# A minibinder against an enoyl reductase domain

An arginine stood out in the target's binding site, a charged residue set between a valine and a proline in an otherwise greasy stretch of loop. The target was an enoyl reductase (ER) domain-containing protein from seed plants (Spermatophyta), and the binder was a 67-residue minibinder. Every structure and binding effect described here was computed, not measured.

Target sequence: MMLLVWWIGSLAEYTAAEERVLALKPKNLSFVEAASLPLAIETAYEGLERLELSAGKSILVLGGAGGVGTHVIQLAKHVFGASKVAATASTKKLDLLRSLGADLAIDYTKENFEDLPEKFDVVYNAVGETDRAVKAVKEGGKVLTIVRPVAPPAFLFLLTSTGTVLEKLKPYLESGKVKPVLDPTGPYPFLKTVEAFAYLETSRATGKVVVYPIP

Starting binder sequence: DFEKRNGLMLITAFYKGKTYKVVNIIYKGIVETRTFLDGKIVAEFAYRAKSHEDVIDRVVETVEELN

Here is the predicted structure of the unmutated complex.
Amino acid sequence: MMLLVWWIGSLAEYTAAEERVLALKPKNLSFVEAASLPLAIETAYEGLERLELSAGKSILVLGGAGGVGTHVIQLAKHVFGASKVAATASTKKLDLLRSLGADLAIDYTKENFEDLPEKFDVVYNAVGETDRAVKAVKEGGKVLTIVRPVAPPAFLFLLTSTGTVLEKLKPYLESGKVKPVLDPTGPYPFLKTVEAFAYLETSRATGKVVVYPIP
Amino acid sequence: DFEKRNGLMLITAFYKGKTYKVVNIIYKGIVETRTFLDGKIVAEFAYRAKSHEDVIDRVVETVEELN
């Protein structure tokens, strides 16, 4: 059995919004990339539908440089027609957010997004700062979190189906309006990843390649 | 200190010519998991894990049991 693993961590514990290049080079890397990236894009897309994002609305994306967040920015701007896309990341990632379509790149190391005077129609939270996330939404607006904890009025989102979203996105992927984002920053912590891979290889040696990208 | 490692673990598993997609929400050692085959949920449950390795092992077990 071959596994491809992608981890998205909480900002509450570290700068652990995992932006990932697979640290392990599996055989048939193009196959692995094609198989792993759809799940992050599907999570982003279905989450945006659940938020009822539409043309002319504003969105705040928490963890905008992460594996899901980078796709949320692009989909919000180029597919859903958001009038304003704001996103959070560390200082080194602000230019990435802008290149993906963010109209406002917020450095979470220098300012608190919930203290900005601007409120948003919807909030997409990929980082677990849910108590802060709910302060940034307009009254009656929606807040989604893909990680725990949950705080009212936010709701926990878990993907409900796979495969159908990629057909909808095919024109945008082919035109390059939406691009898969692979972060070269690498895994946290590499030592645990190696231990997990060694364990899986020992128990899965029969005709399978185990691929374990970083936790 | 796995109980402090909160987040989302996305796993794609290739087994016996099939592609399984697995979403795991991890919070304070509790894992909420959903397994997809051909766009549909084929397994869904919650359990306590001690490590990321336990999460991976549980995915492997679930996929093997589905075959």
């Amino acid at each position: 059995m071959m596994l491809l693993v992608w981890w998205i961590g909480s900002l509450a514990e570290y700068t652990a919004a995992e932006e990932r290049v697979l640290a392990l080079k599996p055989k048939n890397l193009s196959f692995v990339e094609a198989a792993s990236l759809p799940l992050a894009i599907e999570t982003a897309y279905e989450g945006l539908e659940r938020l009822e994002l539409s043309a002319g609305k504003s969105i705040l994306v928490l963890g905008g440089a992460g594996g899901v967040g980078t796709h949320v920015i692009q989909l919000a701007k180029h597919v859903f027609g958001a009038s304003k896309v704001a996103a959070t990341a560390s200082t080194k990632k602000l230019d990435l957010l802008r290149s993906l379509g963010a109209d406002l790149a917020i450095d979470y190391t220098k300012e608190n997004f919930e203290d900005l005077p601007e409120k948003f129609d919807v909030v997409y939270n990929a980082v677990g700062e849910t108590d802060r996330a709910v302060k940034a939404v307009k009254e009656g607006g929606k807040v989604l979190t893909i990680v725990r904890p949950v705080a009212p009025p936010a709701f926990l989102f878990l993907l409900t189906s796979t495969g159908t979203v990629l057909e909808k996105l095919k024109p945008y992927l082919e035109s390059g309006k939406v691009k898969p984002v692979l972060d070269p920053t690498g895994p946290y912590p590499f030592l645990k990843t190696v231990e997990a891979f060694a364990y899986l290889e020992t128990s899965r040696a029969t005709g399978k390649v185990v691929v374990y990208p970083i936790p | 200190d796995f109980e402090k490692r909160n987040g989302l673990m996305l796993i794609t598993a290739f087994y016996k010519g099939k592609t399984y997609k697995v979403v795991n929400i991890i919070y304070k050692g509790i894992v909420e998991t959903r397994t997809f085959l051909d766009g549909k949920i084929v397994a869904e449950f919650a359990y306590r894990a001690k490590s990321h390795e336990d999460v991976i092992d549980r995915v492997v077990e679930t996929v093997e049991e589905l075959n």

Each trial was made on the best design so far, called the reference, and compared with it.

## The third and first strands

Trial 1 put valine in place of binder Arg34, a third-strand residue that lay against target Leu158 and hydrogen-bonded to the backbone of Leu158 and Leu159. There was reason to expect much weaker binding. No reliable pose emerged, plausibly because valine's side chain is short and cannot donate hydrogen bonds.

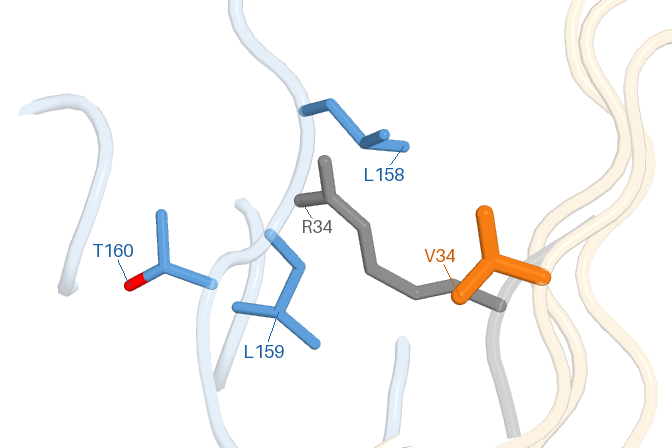
Valine (orange) in place of binder Arg34 (gray), with target Leu158, Leu159 and Thr160 in blue. The close-ups each come from a single predicted structure, whose polar contacts are dashed; some don't hold up in repeat predictions, and the text doesn't count them.

Trial 2 combined phenylalanine in place of binder Arg5 with proline in place of Leu10. Arg5, in a loop, grazed target Trp7 and Glu13, while first-strand Leu10 touched target Trp6, Leu39 and Ala40 and shared a backbone hydrogen bond with Trp6. On the matter of this pair, predicted binding suffered. The binder could not be placed with confidence. Proline lacks an amide hydrogen and may have disturbed the strand, but neither substitution was tested alone.

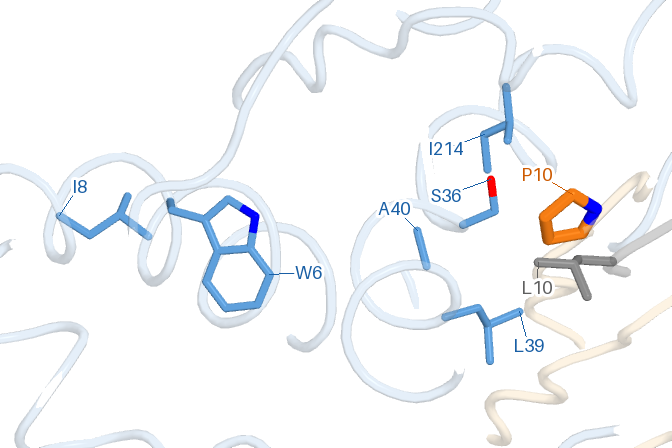
Proline in place of binder Leu10, with target Trp6, Leu39 and Ala40.

## The second and third strands and the target's loops

Trial 3 put arginine in place of binder Ile25, which rested on target Arg148, Leu156 and Leu158 from the second strand. Modelled binding was better than that of the reference, and the substitution was carried forward. Arg25 lay along target Val147, Leu156 and Leu158 and hydrogen-bonded to the Phe157 backbone, while binder Leu8 stopped packing against target Ile8. Arginine's long stem probably preserved the nonpolar contact, and the new bond apparently outweighed the like charge of nearby target Arg148.

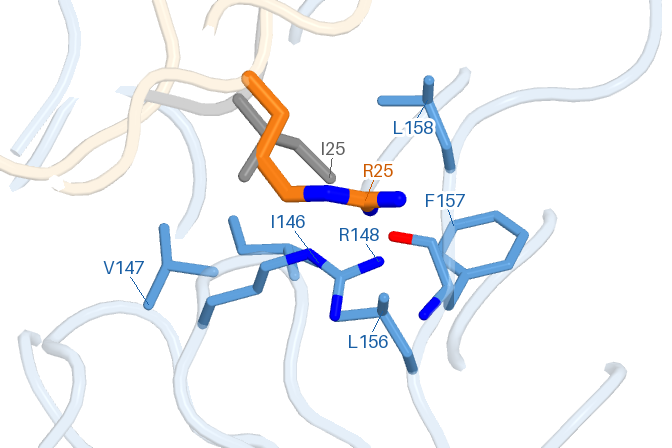
Arginine in place of binder Ile25, with target Val147, Arg148, Phe157 and Leu158.

Trial 4 tried phenylalanine in place of binder Arg34, the backbone partner of target Leu158 and Leu159. With this substitution, the computed association seemed to deteriorate sharply. The ring still touched Leu158 but made no hydrogen bonds, and the pose shifted. Binder Phe14 gained target Ala17 and Val21, whereas binder Thr12, Val23 and Gly39 lost their respective links to target Ala35, Leu159 and Thr162. Packing alone appeared insufficient at position 34.

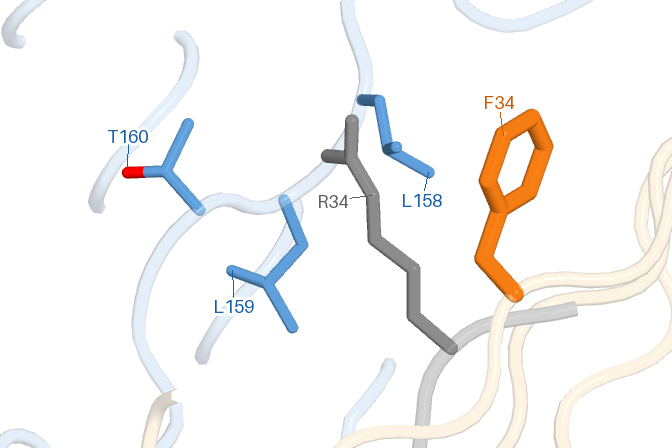
Phenylalanine in place of binder Arg34, with target Leu158, Leu159 and Thr160.

Trial 5 put glutamate in place of binder Lys21 and glutamine in place of Asp38. Second-strand Lys21 touched target Leu39 and Thr162 and formed a salt bridge with Glu42; Asp38, in a loop, had no lasting target contact. Predicted binding went up, and both substitutions entered the reference. Glu21 kept the packing and hydrogen-bonded to target Thr162, while Gln38 found no steady partner. The new bond may have helped, but the contacts did not readily explain a gain after trading a salt bridge for like charges, and neither substitution could be credited alone.

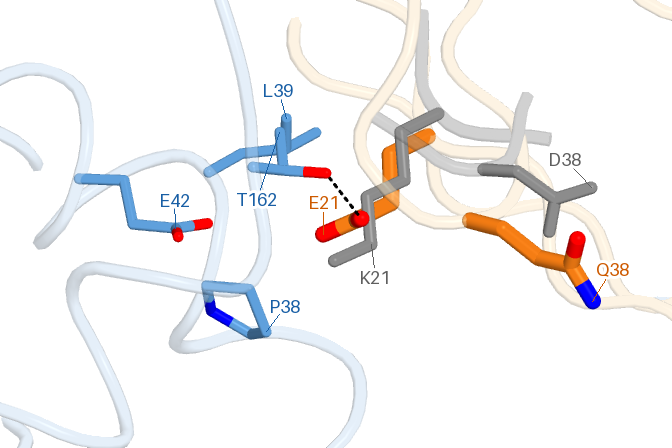
Glutamate and glutamine in place of binder Lys21 and Asp38, with target Leu39, Glu42 and Thr162.

## Around target Ile146 and Arg148

Trial 6 put phenylalanine in place of binder Leu8, a first-strand residue that touched target Ile146 and paired with the backbone of target Ile8. At a quick pass, the substitution seemed to hurt predicted binding badly. No dependable pose was found, perhaps because the rigid ring did not fit where leucine had.

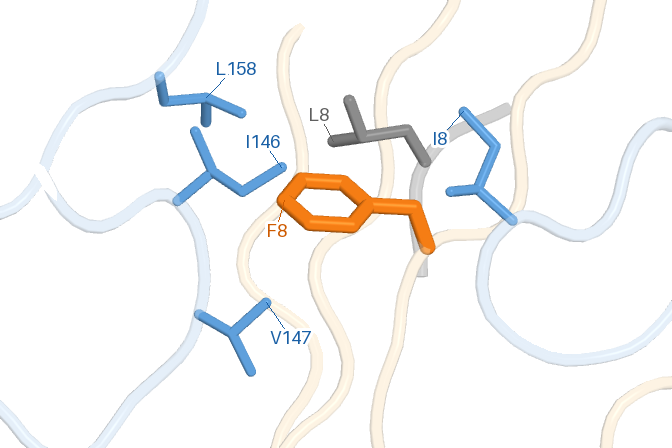
Phenylalanine in place of binder Leu8, with target Ile8, Ile146, Val147 and Leu158.

Trial 7 put methionine in place of binder Tyr27, which lay against target Arg148 and Pro149 from the second strand. There was reason to expect far weaker binding. The binder's placement became uncertain. A flat aromatic face suits both arginine and proline, and flexible methionine probably could not stand in for it.

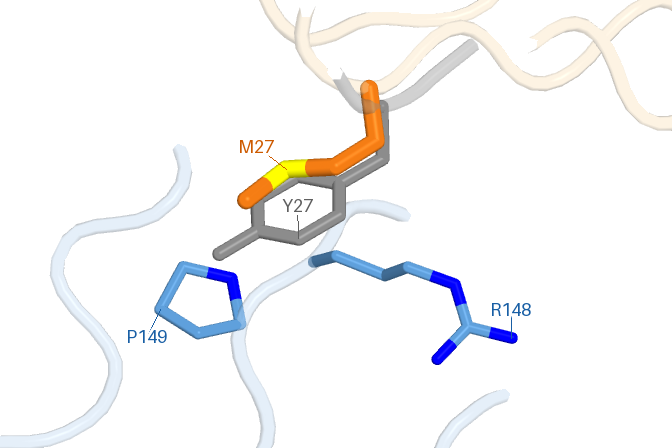
Methionine in place of binder Tyr27, with target Arg148 and Pro149.

Trial 8 tried tyrosine in place of binder Leu8, beside target Ile146. As for computed binding, it suffered heavily. There was no trustworthy pose, as with phenylalanine, which suggested that this spot accommodated aromatic rings poorly.

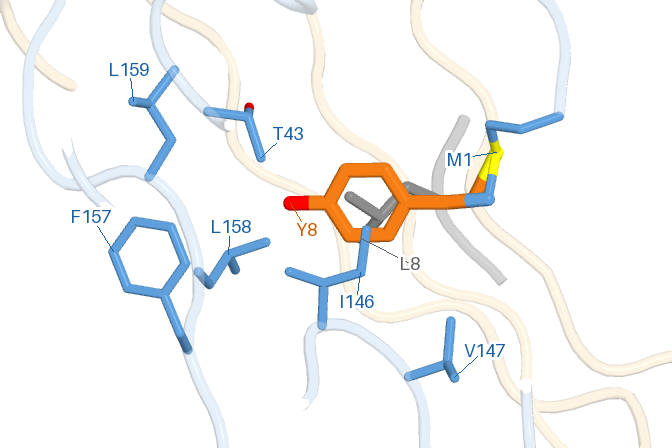
Tyrosine in place of binder Leu8, with target Ile146, Val147 and Leu158.

Trial 9 restored isoleucine in place of binder Arg25, which touched target Val147, Leu156 and Leu158 and bonded to the Phe157 backbone. Predicted binding was worse than that of the reference, so arginine stayed. Isoleucine returned to target Arg148, Leu156 and Leu158 without the hydrogen bond, supporting the idea that arginine's contacts were worth some charge repulsion.

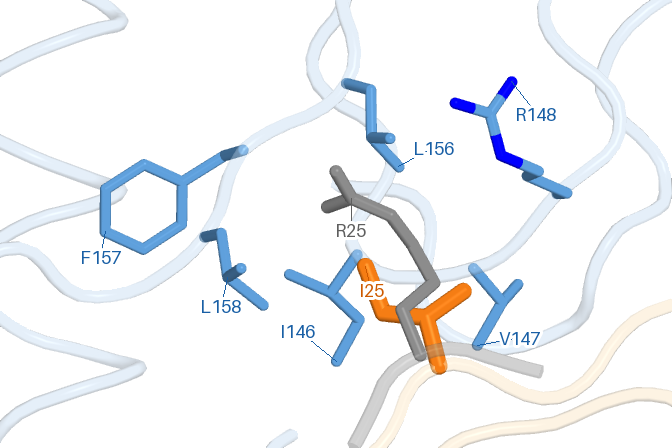
Isoleucine in place of binder Arg25, with target Arg148, Leu156, Phe157 and Leu158.

## The sheet between target Leu39 and Leu158

Trial 10 put methionine in place of binder Leu10 and leucine in place of Val23. Leu10 touched target Trp6, Leu39 and Ala40, and second-strand Val23 touched target Leu158 and Leu159. With this pair, the modelled association seemed to hold, and the reference was unchanged. Met10 kept target Leu39 and Ala40 and exchanged Trp6 for Ile214, while Leu23 added target Leu39. In the shifted pose, binder Phe14 gained target Ala17 and Val21, and binder Thr12 lost its bond to target Ala35. Gains and losses may have cancelled.

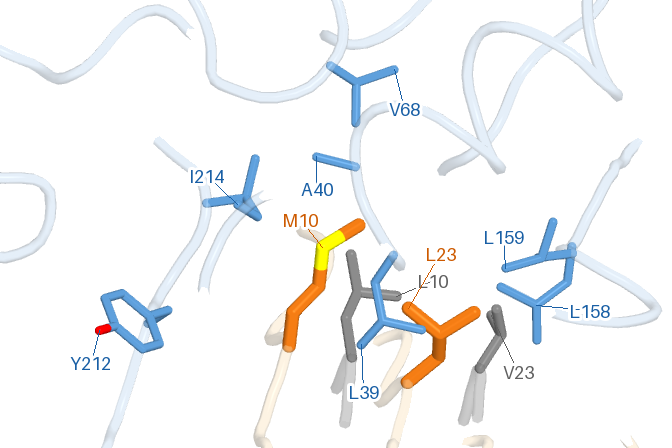
Methionine and leucine in place of binder Leu10 and Val23, with target Leu39, Ala40, Leu158 and Ile214.

Trial 11 put arginine in place of binder Leu8, the neighbour of target Ile146. Predicted binding went down steeply. No credible pose remained. A charge probably suited this nonpolar spot poorly, though size or shape could account for all the replacements tried here.

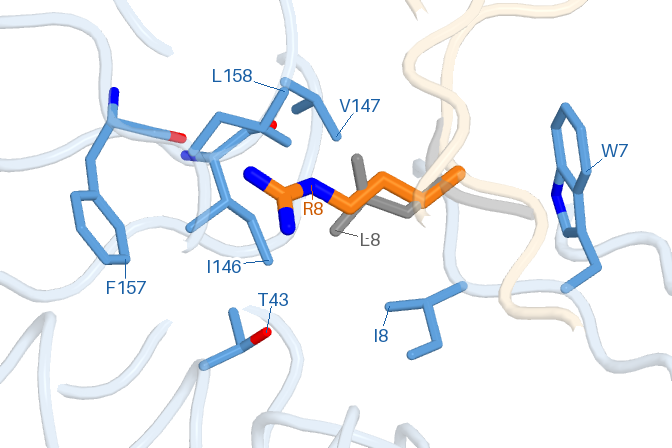
Arginine in place of binder Leu8, laid onto the earlier design's pose, with target Ile146, Val147 and Leu158.

Trial 12 repeated valine in place of binder Arg34, which in the updated reference still bonded to the backbone of target Leu158 and Leu159. In brief, it seemed to hurt computed binding severely. Valine only brushed Leu158, and the pose moved. Binder Val23 lost both target leucines and binder Thr12 lost its bond to target Ala35, suggesting that the arginine held the wider sheet in position.

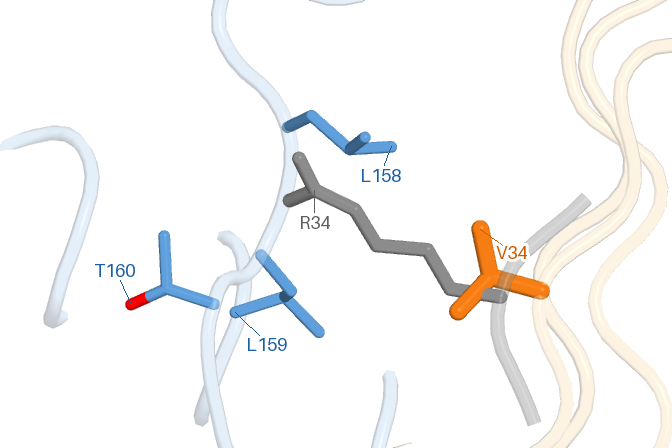
Valine in place of binder Arg34, with target Leu158, Leu159 and Thr160.

Trial 13 put lysine in place of binder Leu10, which sat against target Trp6, Leu39 and Ala40. There was reason to expect much weaker binding. The complex had no well-defined arrangement, likely reflecting the cost of burying a charge among nonpolar residues.

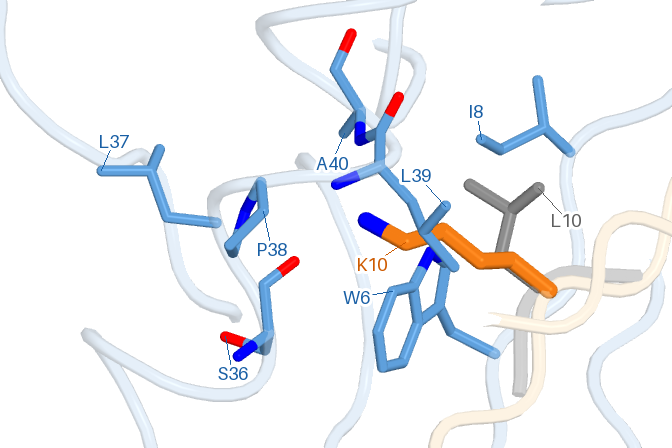
Lysine in place of binder Leu10, laid onto the earlier design's pose, with target Trp6, Leu39 and Ala40.

Trial 14 tried phenylalanine in place of binder Leu10, against the same target Trp6, Leu39 and Ala40. On this substitution, predicted binding improved, and the variant became the reference. Phe10 kept target Leu39 and Ala40 and reached Val68, giving up the packing and backbone bond with Trp6. The pose shifted, and binder Asn6 gained a hydrogen bond to the backbone of target Arg148. The ring probably filled this hydrophobic patch on the target's helices more fully.

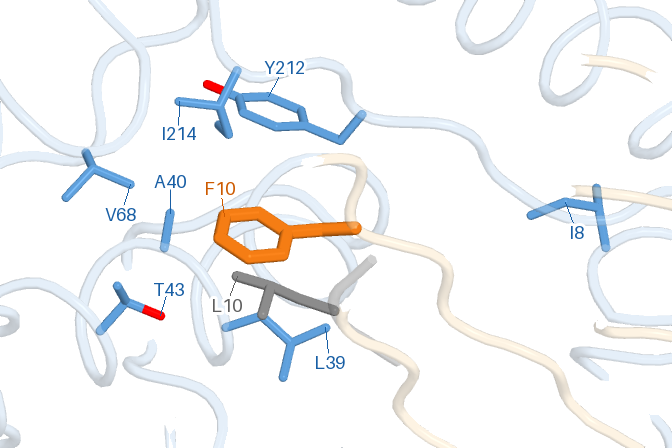
Phenylalanine in place of binder Leu10, with target Leu39, Ala40 and Val68.

## The target backbone from Leu158 to Gly163

Trial 15 put tyrosine in place of binder Gly39, a loop residue whose backbone hydrogen-bonded to that of target Thr162. Modelled binding was worse than that of the reference. Tyrosine lay against target Thr162 and Gly163, but the bond was gone. Glycine's flexibility may have allowed the backbones to meet.

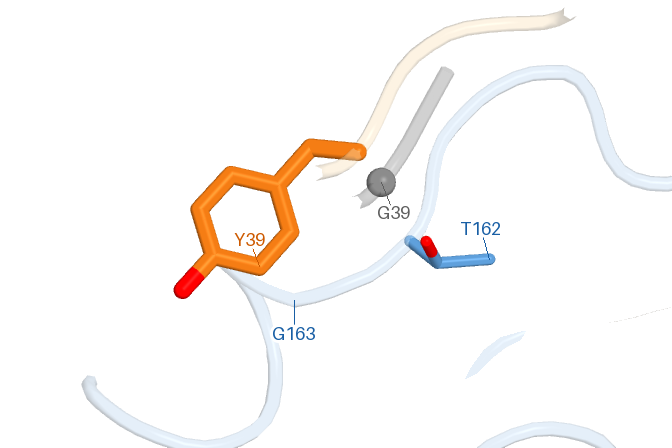
Tyrosine in place of binder Gly39, with target Thr162 and Gly163.

Trial 16 put tyrosine in place of binder Arg34, still bonded to the backbone of target Leu158 and Leu159. With tyrosine, the predicted association seemed to deteriorate. The ring touched Leu158 without those bonds. Binder Val23 lost target Leu159, and binder Arg25 drew away from target Leu158 and Arg148. A hydroxyl on a rigid ring apparently could not reproduce arginine's bonding geometry.

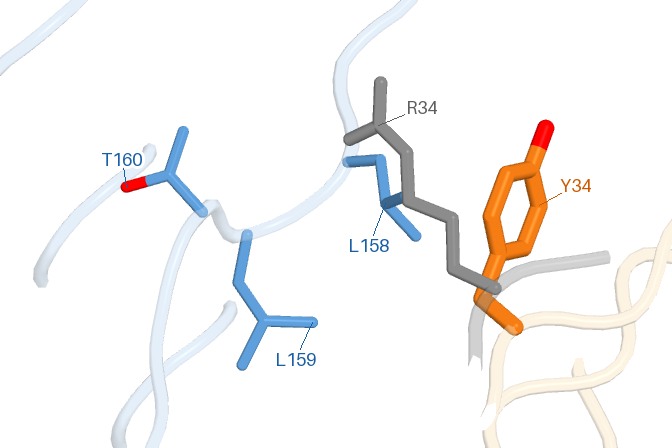
Tyrosine in place of binder Arg34, with target Leu158, Leu159 and Thr160.

## The whole interface

The best design came from trial 14 and differed from the start by Phe10, Glu21, Arg25 and Gln38. Its predicted binding was far better than that of the starting design, and its interface was modelled with confidence.

Final binder sequence: DFEKRNGLMFITAFYKGKTYEVVNRIYKGIVETRTFLQGKIVAEFAYRAKSHEDVIDRVVETVEELN

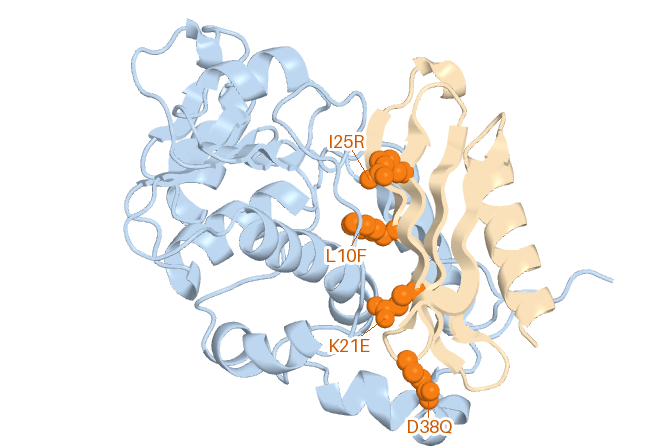
The final complex, with the target pale blue, the binder pale orange and the side chains that differ from the start as orange spheres.

The predictions favored a binder sheet that covered the target's nonpolar side chains while hydrogen-bonding to its exposed loop backbone. Arginine did both at binder positions 34 and 25, the former bonding to target Leu158 and Leu159 and the latter, in the final model, to Ile146 and Phe157. For packing, they favored phenylalanine at 10 against target Leu39, Ala40 and Val68, leucine at 8 against Ile146 and Val147, and tyrosine at 27 against Arg148 and Pro149. Near target Thr162 they favored binder Gly39 and Glu21, the latter tested only alongside Gln38. Binder Val23, Phe14 and Phe36 added nonpolar contact and Glu32 formed a salt bridge with target Arg148, though none was varied alone.

The predictions disfavored aromatic rings or arginine at binder position 8, lysine and probably proline at 10, and methionine at 27. They also disfavored giving up hydrogen bonds to the target's backbone at 25, 34 or 39 in exchange for packing alone.